Mutating an antibody Fv against a DUF4258 protein

The binder covers a mixed surface of strand, helix and loop on a DUF4258 domain-containing protein from Burkholderiaceae, where aromatic and other nonpolar side chains lie among aspartates, serines and basic residues. All structures and binding changes here are computed predictions, unconfirmed by measurement.

Target: MTTNRDWEALIHKIAQGGGRVEFTDHAWKQMDARDISSSMAMDTLRNGRIIRPPQVNDATGETKCRMEHYCAGEEVRVVVAVTGTGANTAVVITAFTTSE

Starting antibody: VH: QVQLVQSGAEVKKPGSSVKVSCKASGGTSRFLMSGWVRQAPGQGLEWVGSVYLSDGETNYARKFQGRVTITADKSSNIAYMELTSLRFEDTAVYYCARREYEEVKNVRQPLLFSLTVWGQGTTVTVSS VL: QSALTQPPSASGSPGQSVTISCTGTYNKISRRLIASWYQQHAGKVPKLMIFEDNNRPSGVPDRFSGSKSGNTASLTVSGLQAEDEADYYCSSKPSKKRVTVFGGGTKLTVL

The predicted pose of the binder on its target:
Amino acid sequence: MTTNRDWEALIHKIAQGGGRVEFTDHAWKQMDARDISSSMAMDTLRNGRIIRPPQVNDATGETKCRMEHYCAGEEVRVVVAVTGTGANTAVVITAFTTSE
Amino acid sequence: QVQLVQSGAEVKKPGSSVKVSCKASGGTSRFLMSGWVRQAPGQGLEWVGSVYLSDGETNYARKFQGRVTITADKSSNIAYMELTSLRFEDTAVYYCARREYEEVKNVRQPLLFSLTVWGQGTTVTVSS
Amino acid sequence: QSALTQPPSASGSPGQSVTISCTGTYNKISRRLIASWYQQHAGKVPKLMIFEDNNRPSGVPDRFSGSKSGNTASLTVSGLQAEDEADYYCSSKPSKKRVTVFGGGTKLTVL
Repeated sequence: MTTNRDWEALIHKIAQGGGRVEFTDHAWKQMDARDISSSMAMDTLRNGRIIRPPQVNDATGETKCRMEHYCAGEEVRVVVAVTGTGANTAVVITAFTTSE
Repeated sequence: QVQLVQSGAEVKKPGSSVKVSCKASGGTSRFLMSGWVRQAPGQGLEWVGSVYLSDGETNYARKFQGRVTITADKSSNIAYMELTSLRFEDTAVYYCARREYEEVKNVRQPLLFSLTVWGQGTTVTVSS
Repeated sequence: QSALTQPPSASGSPGQSVTISCTGTYNKISRRLIASWYQQHAGKVPKLMIFEDNNRPSGVPDRFSGSKSGNTASLTVSGLQAEDEADYYCSSKPSKKRVTVFGGGTKLTVL
């Protein structure tokens, strides 16, 4: 059974150089609107924690994780998707702060 | 590698309109938005507005709201800026510029507020 | 008035270091200042030199560096060369808006 710690370790590994990180156009527009830099999002992926059970989409094999990290004076949250526990690519879907 | 080529210089009378085009060619970069910046003679850079290429959503600087329309034709990779009710103080060089993703190590990250590719500029002169 | 304040001029001799500041005039520029820097030679188009405070695009020499402390971003040009003579603009955006603001520009003279 894949735990929150297992998903967290996978995302940390990918973000720290063990894979690739990409951003959707939606993520970019939301970060732009919310003053969230790529550096803040990457810090959250590299050093953050999963704050709720990941959501698995059985039809696509996509798992969405919500990562949280305190950076730049804010609690930053990043929704990131991976395809299974063997994923080499993480895709940022959106980012936001708790004051939003 | 990627180039933005703008339409030619324009001389316009006060009260008229101008429409500047900007075509992207070369490269495989995926652009997020098309931005427009102007520079009056001897002056600094001034933001006009932008359009997101994915859905056509626009944002205009308050100074230009009501007078500017920015559009993009994704199929032809051309963006347009139209400025109406021209005044003498609208005399400037108008640049198109675009934001793209940058590859930094293992990350294809968006550049926040950065204009990575610039057109050659289009001189618009408003005179009677 | 611009929400980003730059000195109108700066100067240095070849080989020296020069730092150009960019200060957010209002707390509303962004909850966190995120700065870009552009170089513009006379009669030329602007070129991005620094993004997200301290990152260099490919092809920008490492003698150009950026930093930030609080509401002030800085561009440092080390090992100053004659071709560094240009206008330098910072940019960022107002909080929660998708528009861009430019500083007034700094003319860098190489003596």

H: and L: mark the antibody's heavy and light chains, and unprefixed residues belong to the target. Numbering is sequential along each chain. Each candidate is built on the running best, initially the starting antibody, and compared with it.

Q: H:R30S/H:E103Y: keep or toss, binding-wise?

A: Either. Predicted binding is about the same, so the starting antibody stays. H:Arg30 in CDR-H1 gives up a salt bridge to Asp25, and H:Glu103 in CDR-H3 its bridge to Arg20; the replacements only graze those partners. The contacts do not explain why these losses cost so little.

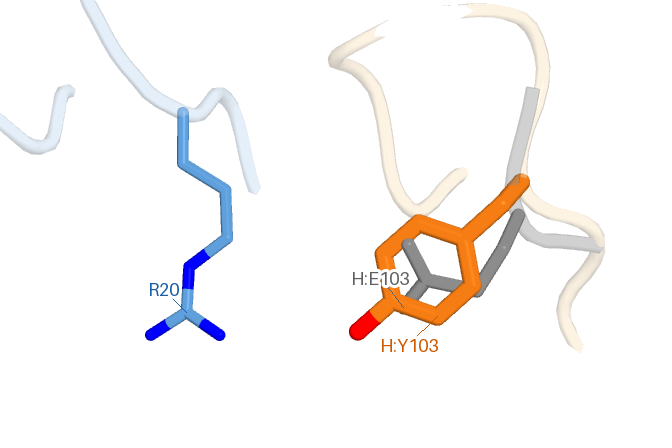
H:E103Y beside Arg20, with the old side chain gray, the new one orange and the target blue. Dashes in these pictures mark polar contacts in a single prediction; only those that persist from model to model count as bonds in the text.

Q: Would you keep the L:K96G candidate or drop it?

A: Either way; modelled binding hardly shifts, and the lysine stays. Glycine at this CDR-L3 position loses the salt bridge to Glu100 but retains the backbone hydrogen bond to Asp35, suggesting that the side chain is dispensable.

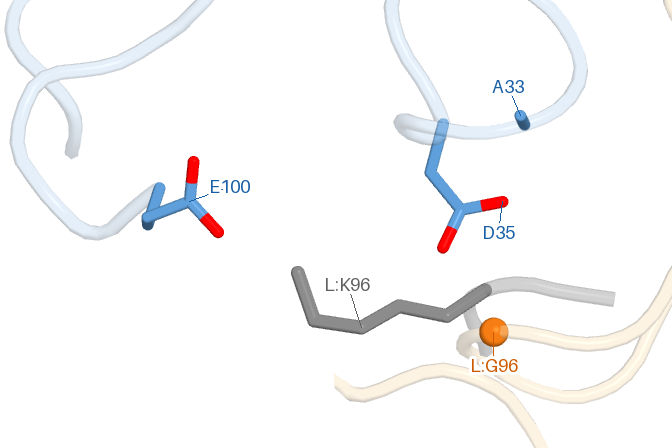
L:K96G with target residues Ala33, Asp35 and Glu100.

Q: So if I introduce H:L32G, does binding go down?

A: No, it is predicted to go up, and this becomes the running best. H:Leu32 in CDR-H1 rests against Asp25 and Trp28, whereas glycine only brushes Trp28. H:Phe31 now meets Asp25 and H:Phe113 settles against Asp35 and Ser37, although the H:Arg30 salt bridge goes. Removing bulk may let the loops seat better.

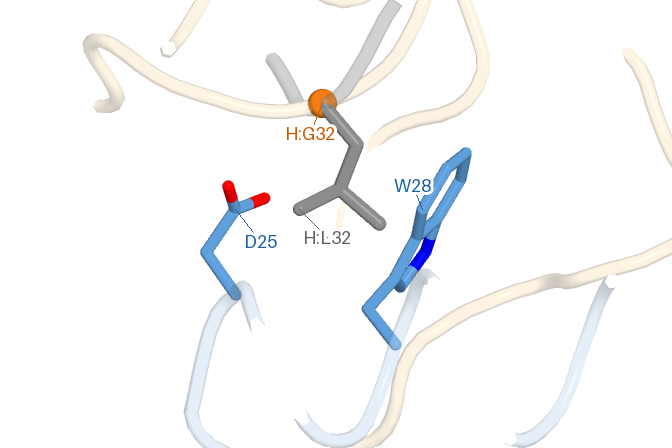
H:L32G with target residues Asp25 and Trp28.

Q: Could H:P110A boost affinity for the target?

A: No, it is expected to reduce binding. H:Pro110 in CDR-H3 lies against the rings of Phe23 and Trp28. Alanine keeps Trp28 and a backbone hydrogen bond to Ser38 but loses Phe23, while H:Tyr101 comes off Trp28. Proline probably both fills this aromatic patch and shapes the loop.

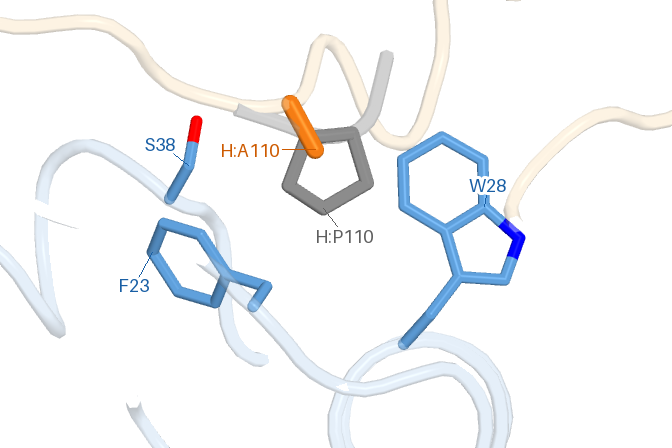
H:P110A with target residues Phe23, Trp28 and Ser38.

Q: H:F31E: keep or toss?

A: Either. Computed binding is essentially unaffected, and the running best stands. Glutamate in CDR-H1 touches Asp25 as phenylalanine does, but brings negative charges together, and H:Phe113 leaves Asp35. The aromatic ring appears unnecessary here.

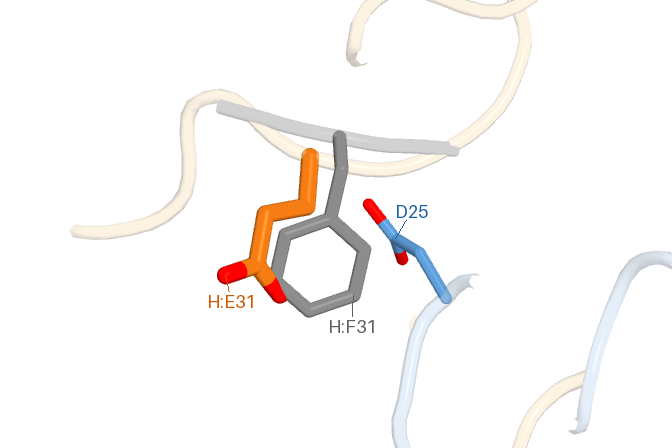
H:F31E beside the target's Asp25.

Q: Would you keep H:R108L/H:P110Y or drop it?

A: Drop it; predicted binding suffers. In CDR-H3, the backbone hydrogen bond between H:Arg108 and Val21 disappears with leucine. Tyrosine in place of H:Pro110 keeps Trp28 and Ser38 but loses Phe23, and H:Tyr101 and H:Gln109 also lose packing. The loop seems to fit less closely, though either mutation could be responsible.

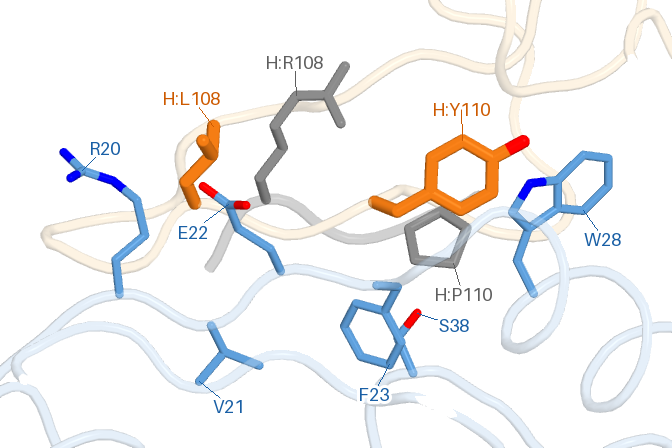
H:R108L/H:P110Y with target residues including Val21, Phe23, Trp28 and Ser38.

Q: If I introduce L:E52S/L:R98Y, does binding go down?

A: Yes, it drops sharply in the prediction. Beforehand, L:Glu52 in CDR-L2 hydrogen-bonds to Ser39 and to the backbone of Ser38 and Ser39, while L:Arg98 in CDR-L3 merely skirts Lys29, Asp32 and Ala33. The candidate cannot be placed reliably on the target, so its contacts are unknown. A carboxylate suits the exposed backbone amides at the start of a helix, making its loss a plausible cause, but the tyrosine could also be responsible.

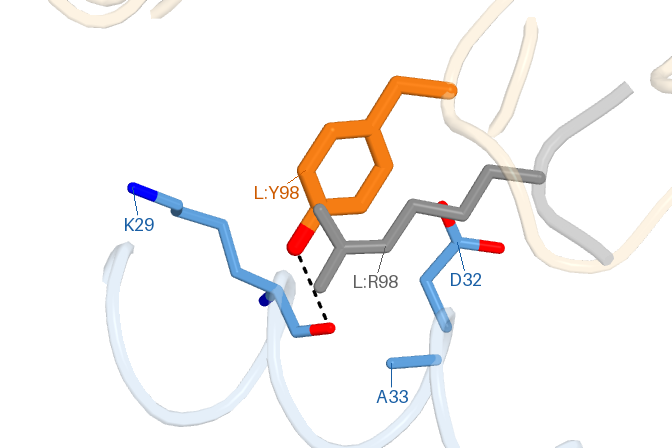
L:R98Y with target residues Lys29, Asp32 and Ala33.

Q: Could H:V107M/H:P110F strengthen binding?

A: No, the model has it weakening. H:Val107 in CDR-H3 nestles against nonpolar Val21 and Met42, whereas methionine lies against Gln16, Gly17 and Arg46. Phenylalanine lacks proline's contact with Phe23, H:Tyr101 loses its hydrogen bond to that residue's backbone, and the H:Glu103 salt bridge breaks. The combined bulk may displace the loop.

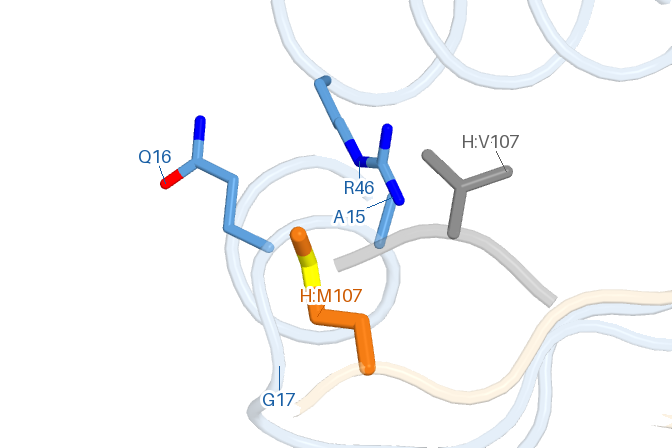
H:V107M with Ala15, Gln16, Gly17 and Arg46, the old binder overlaid on the new pose.

Q: H:F31G/H:R99K: keep or toss, for binding?

A: Keep; predicted binding improves, and both mutations join H:L32G in the running best. Glycine in CDR-H1 replaces phenylalanine's packing against Asp25 with a backbone hydrogen bond to it. In CDR-H3, the H:Arg99 salt bridge to Asp32 gives way to lysine lying against Trp28. A closer backbone approach could help, as could lysine's hydrocarbon stretch meeting an aromatic ring, but neither is tested alone.

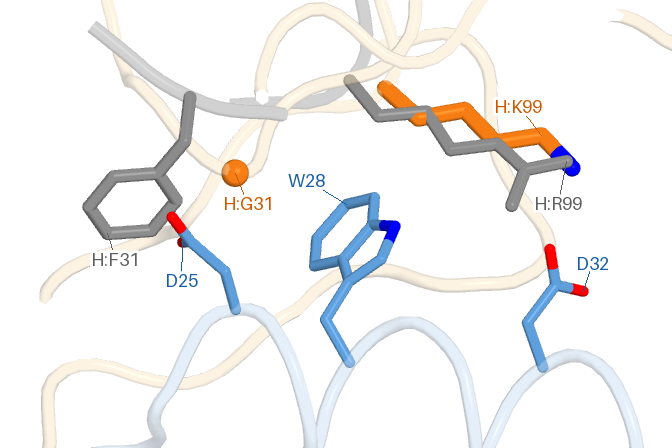
H:F31G/H:R99K with target residues Asp25, Trp28 and Asp32.

Q: Would you keep or drop the H:N106F/L:S30N candidate?

A: Drop it; modelled binding suffers. H:Asn106 in CDR-H3 hydrogen-bonds to the backbone of Ile14 and Gly19. Phenylalanine keeps the main-chain pairing with Val21 and leans on Arg20, but its ring cannot replace the amide's bonds. The CDR-L1 position has no lasting contact before or after, so the heavy-chain mutation is the likelier cause, though it is not isolated.

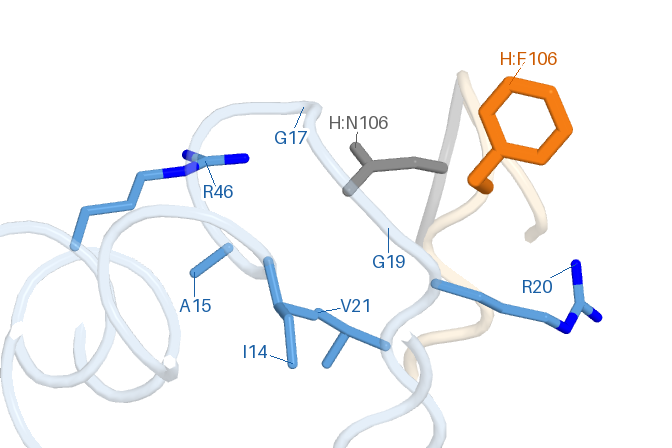
H:N106F with target residues including Ile14, Gly19, Arg20 and Val21.

Q: So with H:E103G, does binding fall?

A: Yes, it is predicted to fall. Glycine removes this CDR-H3 position's salt bridge to Arg20 and makes no stable contact in return. New packing between H:Glu57 and Lys29 apparently does not compensate, suggesting that the charge pair matters in this running best.

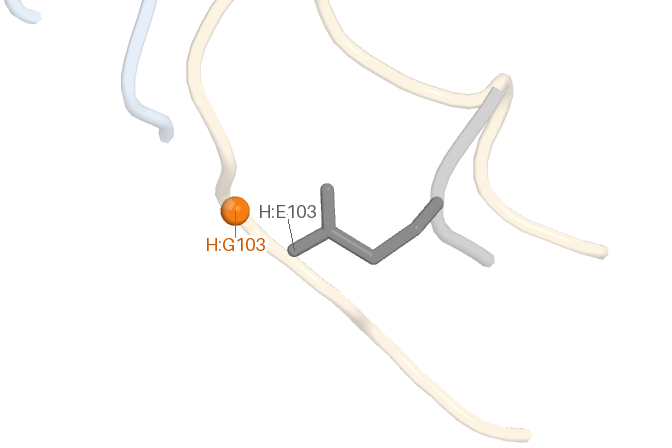
H:E103G, the old binder overlaid on the new pose, with no target residue near enough to draw.

Q: Could H:V107I/H:R108M boost affinity?

A: No, computed binding declines. Isoleucine preserves valine's contacts with Val21 and Met42. Methionine removes the positive charge near Arg20 but loses arginine's backbone hydrogen bond to Val21. Along CDR-H3, the links from H:Tyr101 to Asp25, H:Glu103 to Arg20 and H:Asn106 to Ile14 also go, so the pair seems to loosen the loop's polar network.

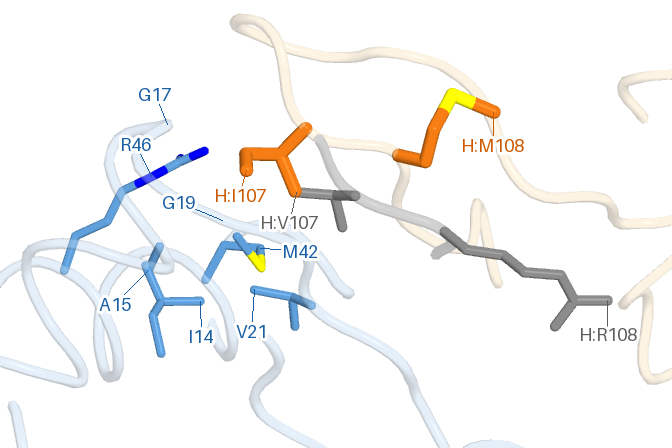
H:V107I/H:R108M with target residues including Ile14, Val21 and Met42.

Q: L:K93N: keep or toss?

A: Either. Predicted binding is about level, so the lysine stays. L:Lys93 in CDR-L3 forms a salt bridge with Asp35 and a hydrogen bond to the backbone of Asp32; asparagine scarcely reaches Asp32, and L:Ser95 lets go of Asp35. A new salt bridge from H:Lys99 to Asp32 may offset the losses.

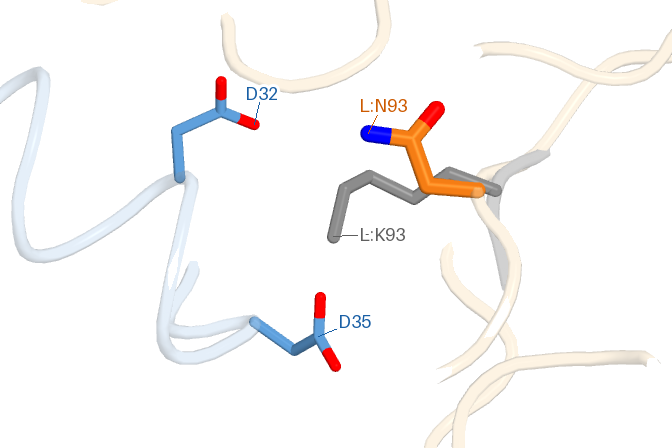
L:K93N with target residues Asp32 and Asp35.

Q: Would you keep H:E103Y on its own or drop it?

A: Drop it; binding is expected to suffer. Like glycine, tyrosine forfeits the Arg20 salt bridge without finding another partner. H:Tyr101 and H:Asn106 lose hydrogen bonds too. The same mutation is tolerated alongside H:R30S in the starting antibody, so the glutamate's value seems to depend on the surrounding sequence.

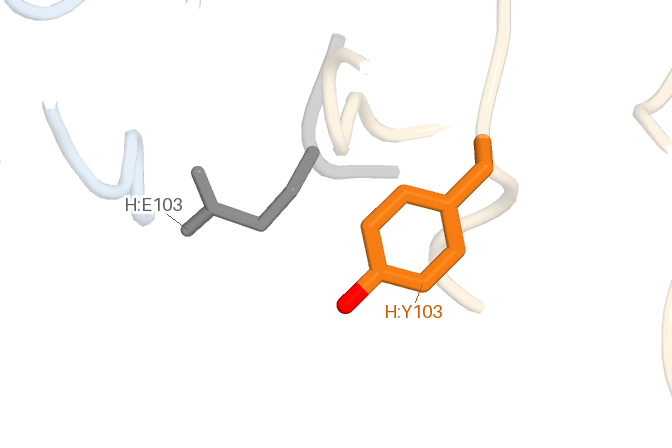
H:E103Y, the old binder overlaid on the new pose, with no target residue in drawing range.

Q: If I introduce L:R98P, does binding go down?

A: No, modelled binding goes up, and the mutation joins the running best. By now L:Arg98 in CDR-L3 hydrogen-bonds to the backbone of Lys29, which puts its positive charge near that lysine's. Proline makes only glancing contact with Asp32. Relief of repulsion may outweigh the lost bond, and proline may also stiffen the loop.

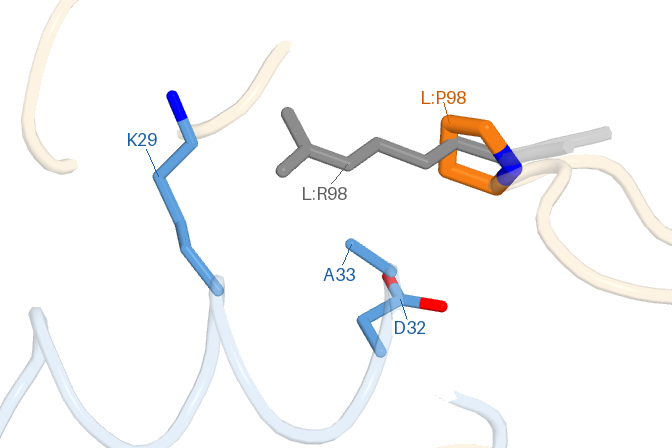
L:R98P with target residues Lys29, Asp32 and Ala33.

Q: Could H:R108F tighten binding?

A: No, it is predicted to weaken it. Phenylalanine at this CDR-H3 position keeps the backbone hydrogen bond to Val21 and removes the like charge beside Arg20, so the local contacts do not explain the result. Farther away, L:Lys93 loses a salt bridge to Asp32, while H:Asn106 and H:Phe113 gain packing.

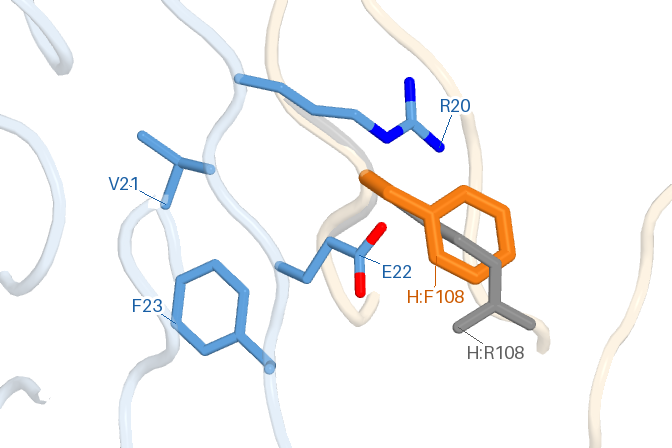
H:R108F with target residues Arg20, Val21, Glu22 and Phe23.

Q: H:Q109M: keep or toss, binding-wise?

A: Either. Computed binding barely moves, and glutamine stays. H:Gln109 in CDR-H3 touches Phe23 and Ser38; methionine retains only Ser38, and H:Leu112 slips off Asp32. The amide appears inessential when a side chain of similar length takes its place.

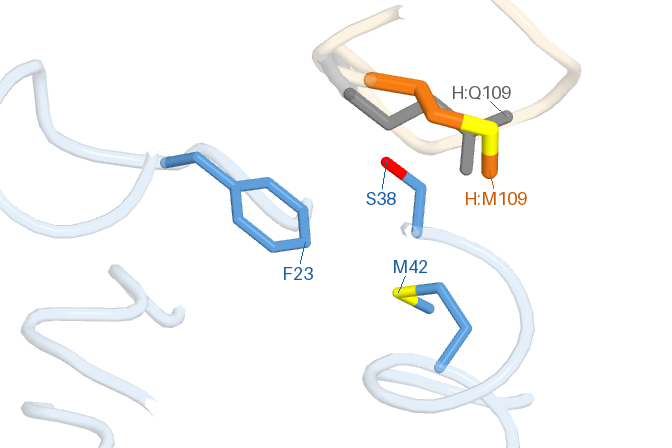
H:Q109M with target residues Phe23, Ser38 and Met42.

Q: Would you keep H:F113L/L:S30R or drop it?

A: Drop it; predicted binding suffers badly. H:Phe113 in CDR-H3 covers Asp35 and Ser37, whereas the smaller leucine has no consistent contact. In CDR-L1, arginine turns serine's faint touch on Asp35 into packing and a salt bridge, but L:Lys96 loses its backbone hydrogen bond there. The missing ring, crowding around Asp35 or both could be responsible.

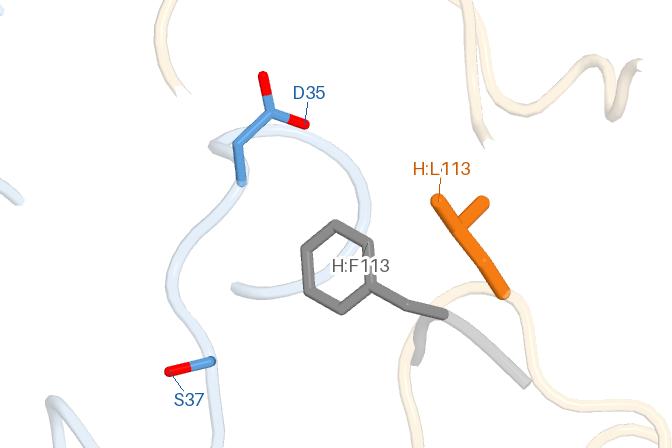
H:F113L with target residues Asp35 and Ser37.

The overall best carries H:F31G/H:L32G/H:R99K/L:R98P. It is predicted to bind far better than the starting antibody, with moderate confidence in the modelled interface.

Final antibody: VH: QVQLVQSGAEVKKPGSSVKVSCKASGGTSRGGMSGWVRQAPGQGLEWVGSVYLSDGETNYARKFQGRVTITADKSSNIAYMELTSLRFEDTAVYYCARKEYEEVKNVRQPLLFSLTVWGQGTTVTVSS VL: QSALTQPPSASGSPGQSVTISCTGTYNKISRRLIASWYQQHAGKVPKLMIFEDNNRPSGVPDRFSGSKSGNTASLTVSGLQAEDEADYYCSSKPSKKPVTVFGGGTKLTVL

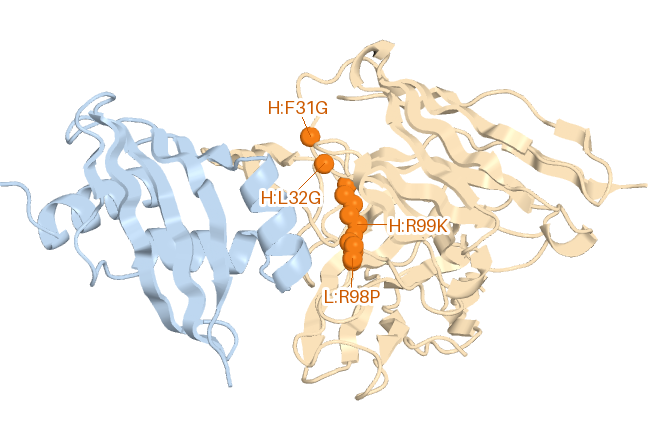
The final complex, with the target pale blue, the binder pale orange and side chains that differ from the start as orange spheres.

The predictions favor a binder whose CDR-H3 follows the target's strand and covers its aromatic patch. That means an amide at H:Asn106 for backbone hydrogen bonds, a compact nonpolar H:Val107 against Val21 and Met42, and the rings of H:Tyr101 and H:Pro110 against Phe23 and Trp28. Acidic H:Glu103 pairs with Arg20, and H:Arg108 is preferred despite the like charge nearby. Single mutations support H:Glu103, H:Arg108 and H:Pro110; the other preferences rest on contacts or paired mutations, as do those for aromatic H:Phe113 over Asp35 and Ser37 and acidic L:Glu52 at Ser39.

Around this core, the predictions favor glycines in CDR-H1 near Asp25 and Trp28, with H:Gly31 supported only together with H:Lys99, and uncharged L:Pro98 in place of an arginine near Lys29. The side chains of L:Lys93, L:Lys96 and H:Gln109 look more forgiving. They argue against replacing H:Pro110, adding bulk to the loop along the target's strand, or assuming that a new salt bridge will repay lost packing.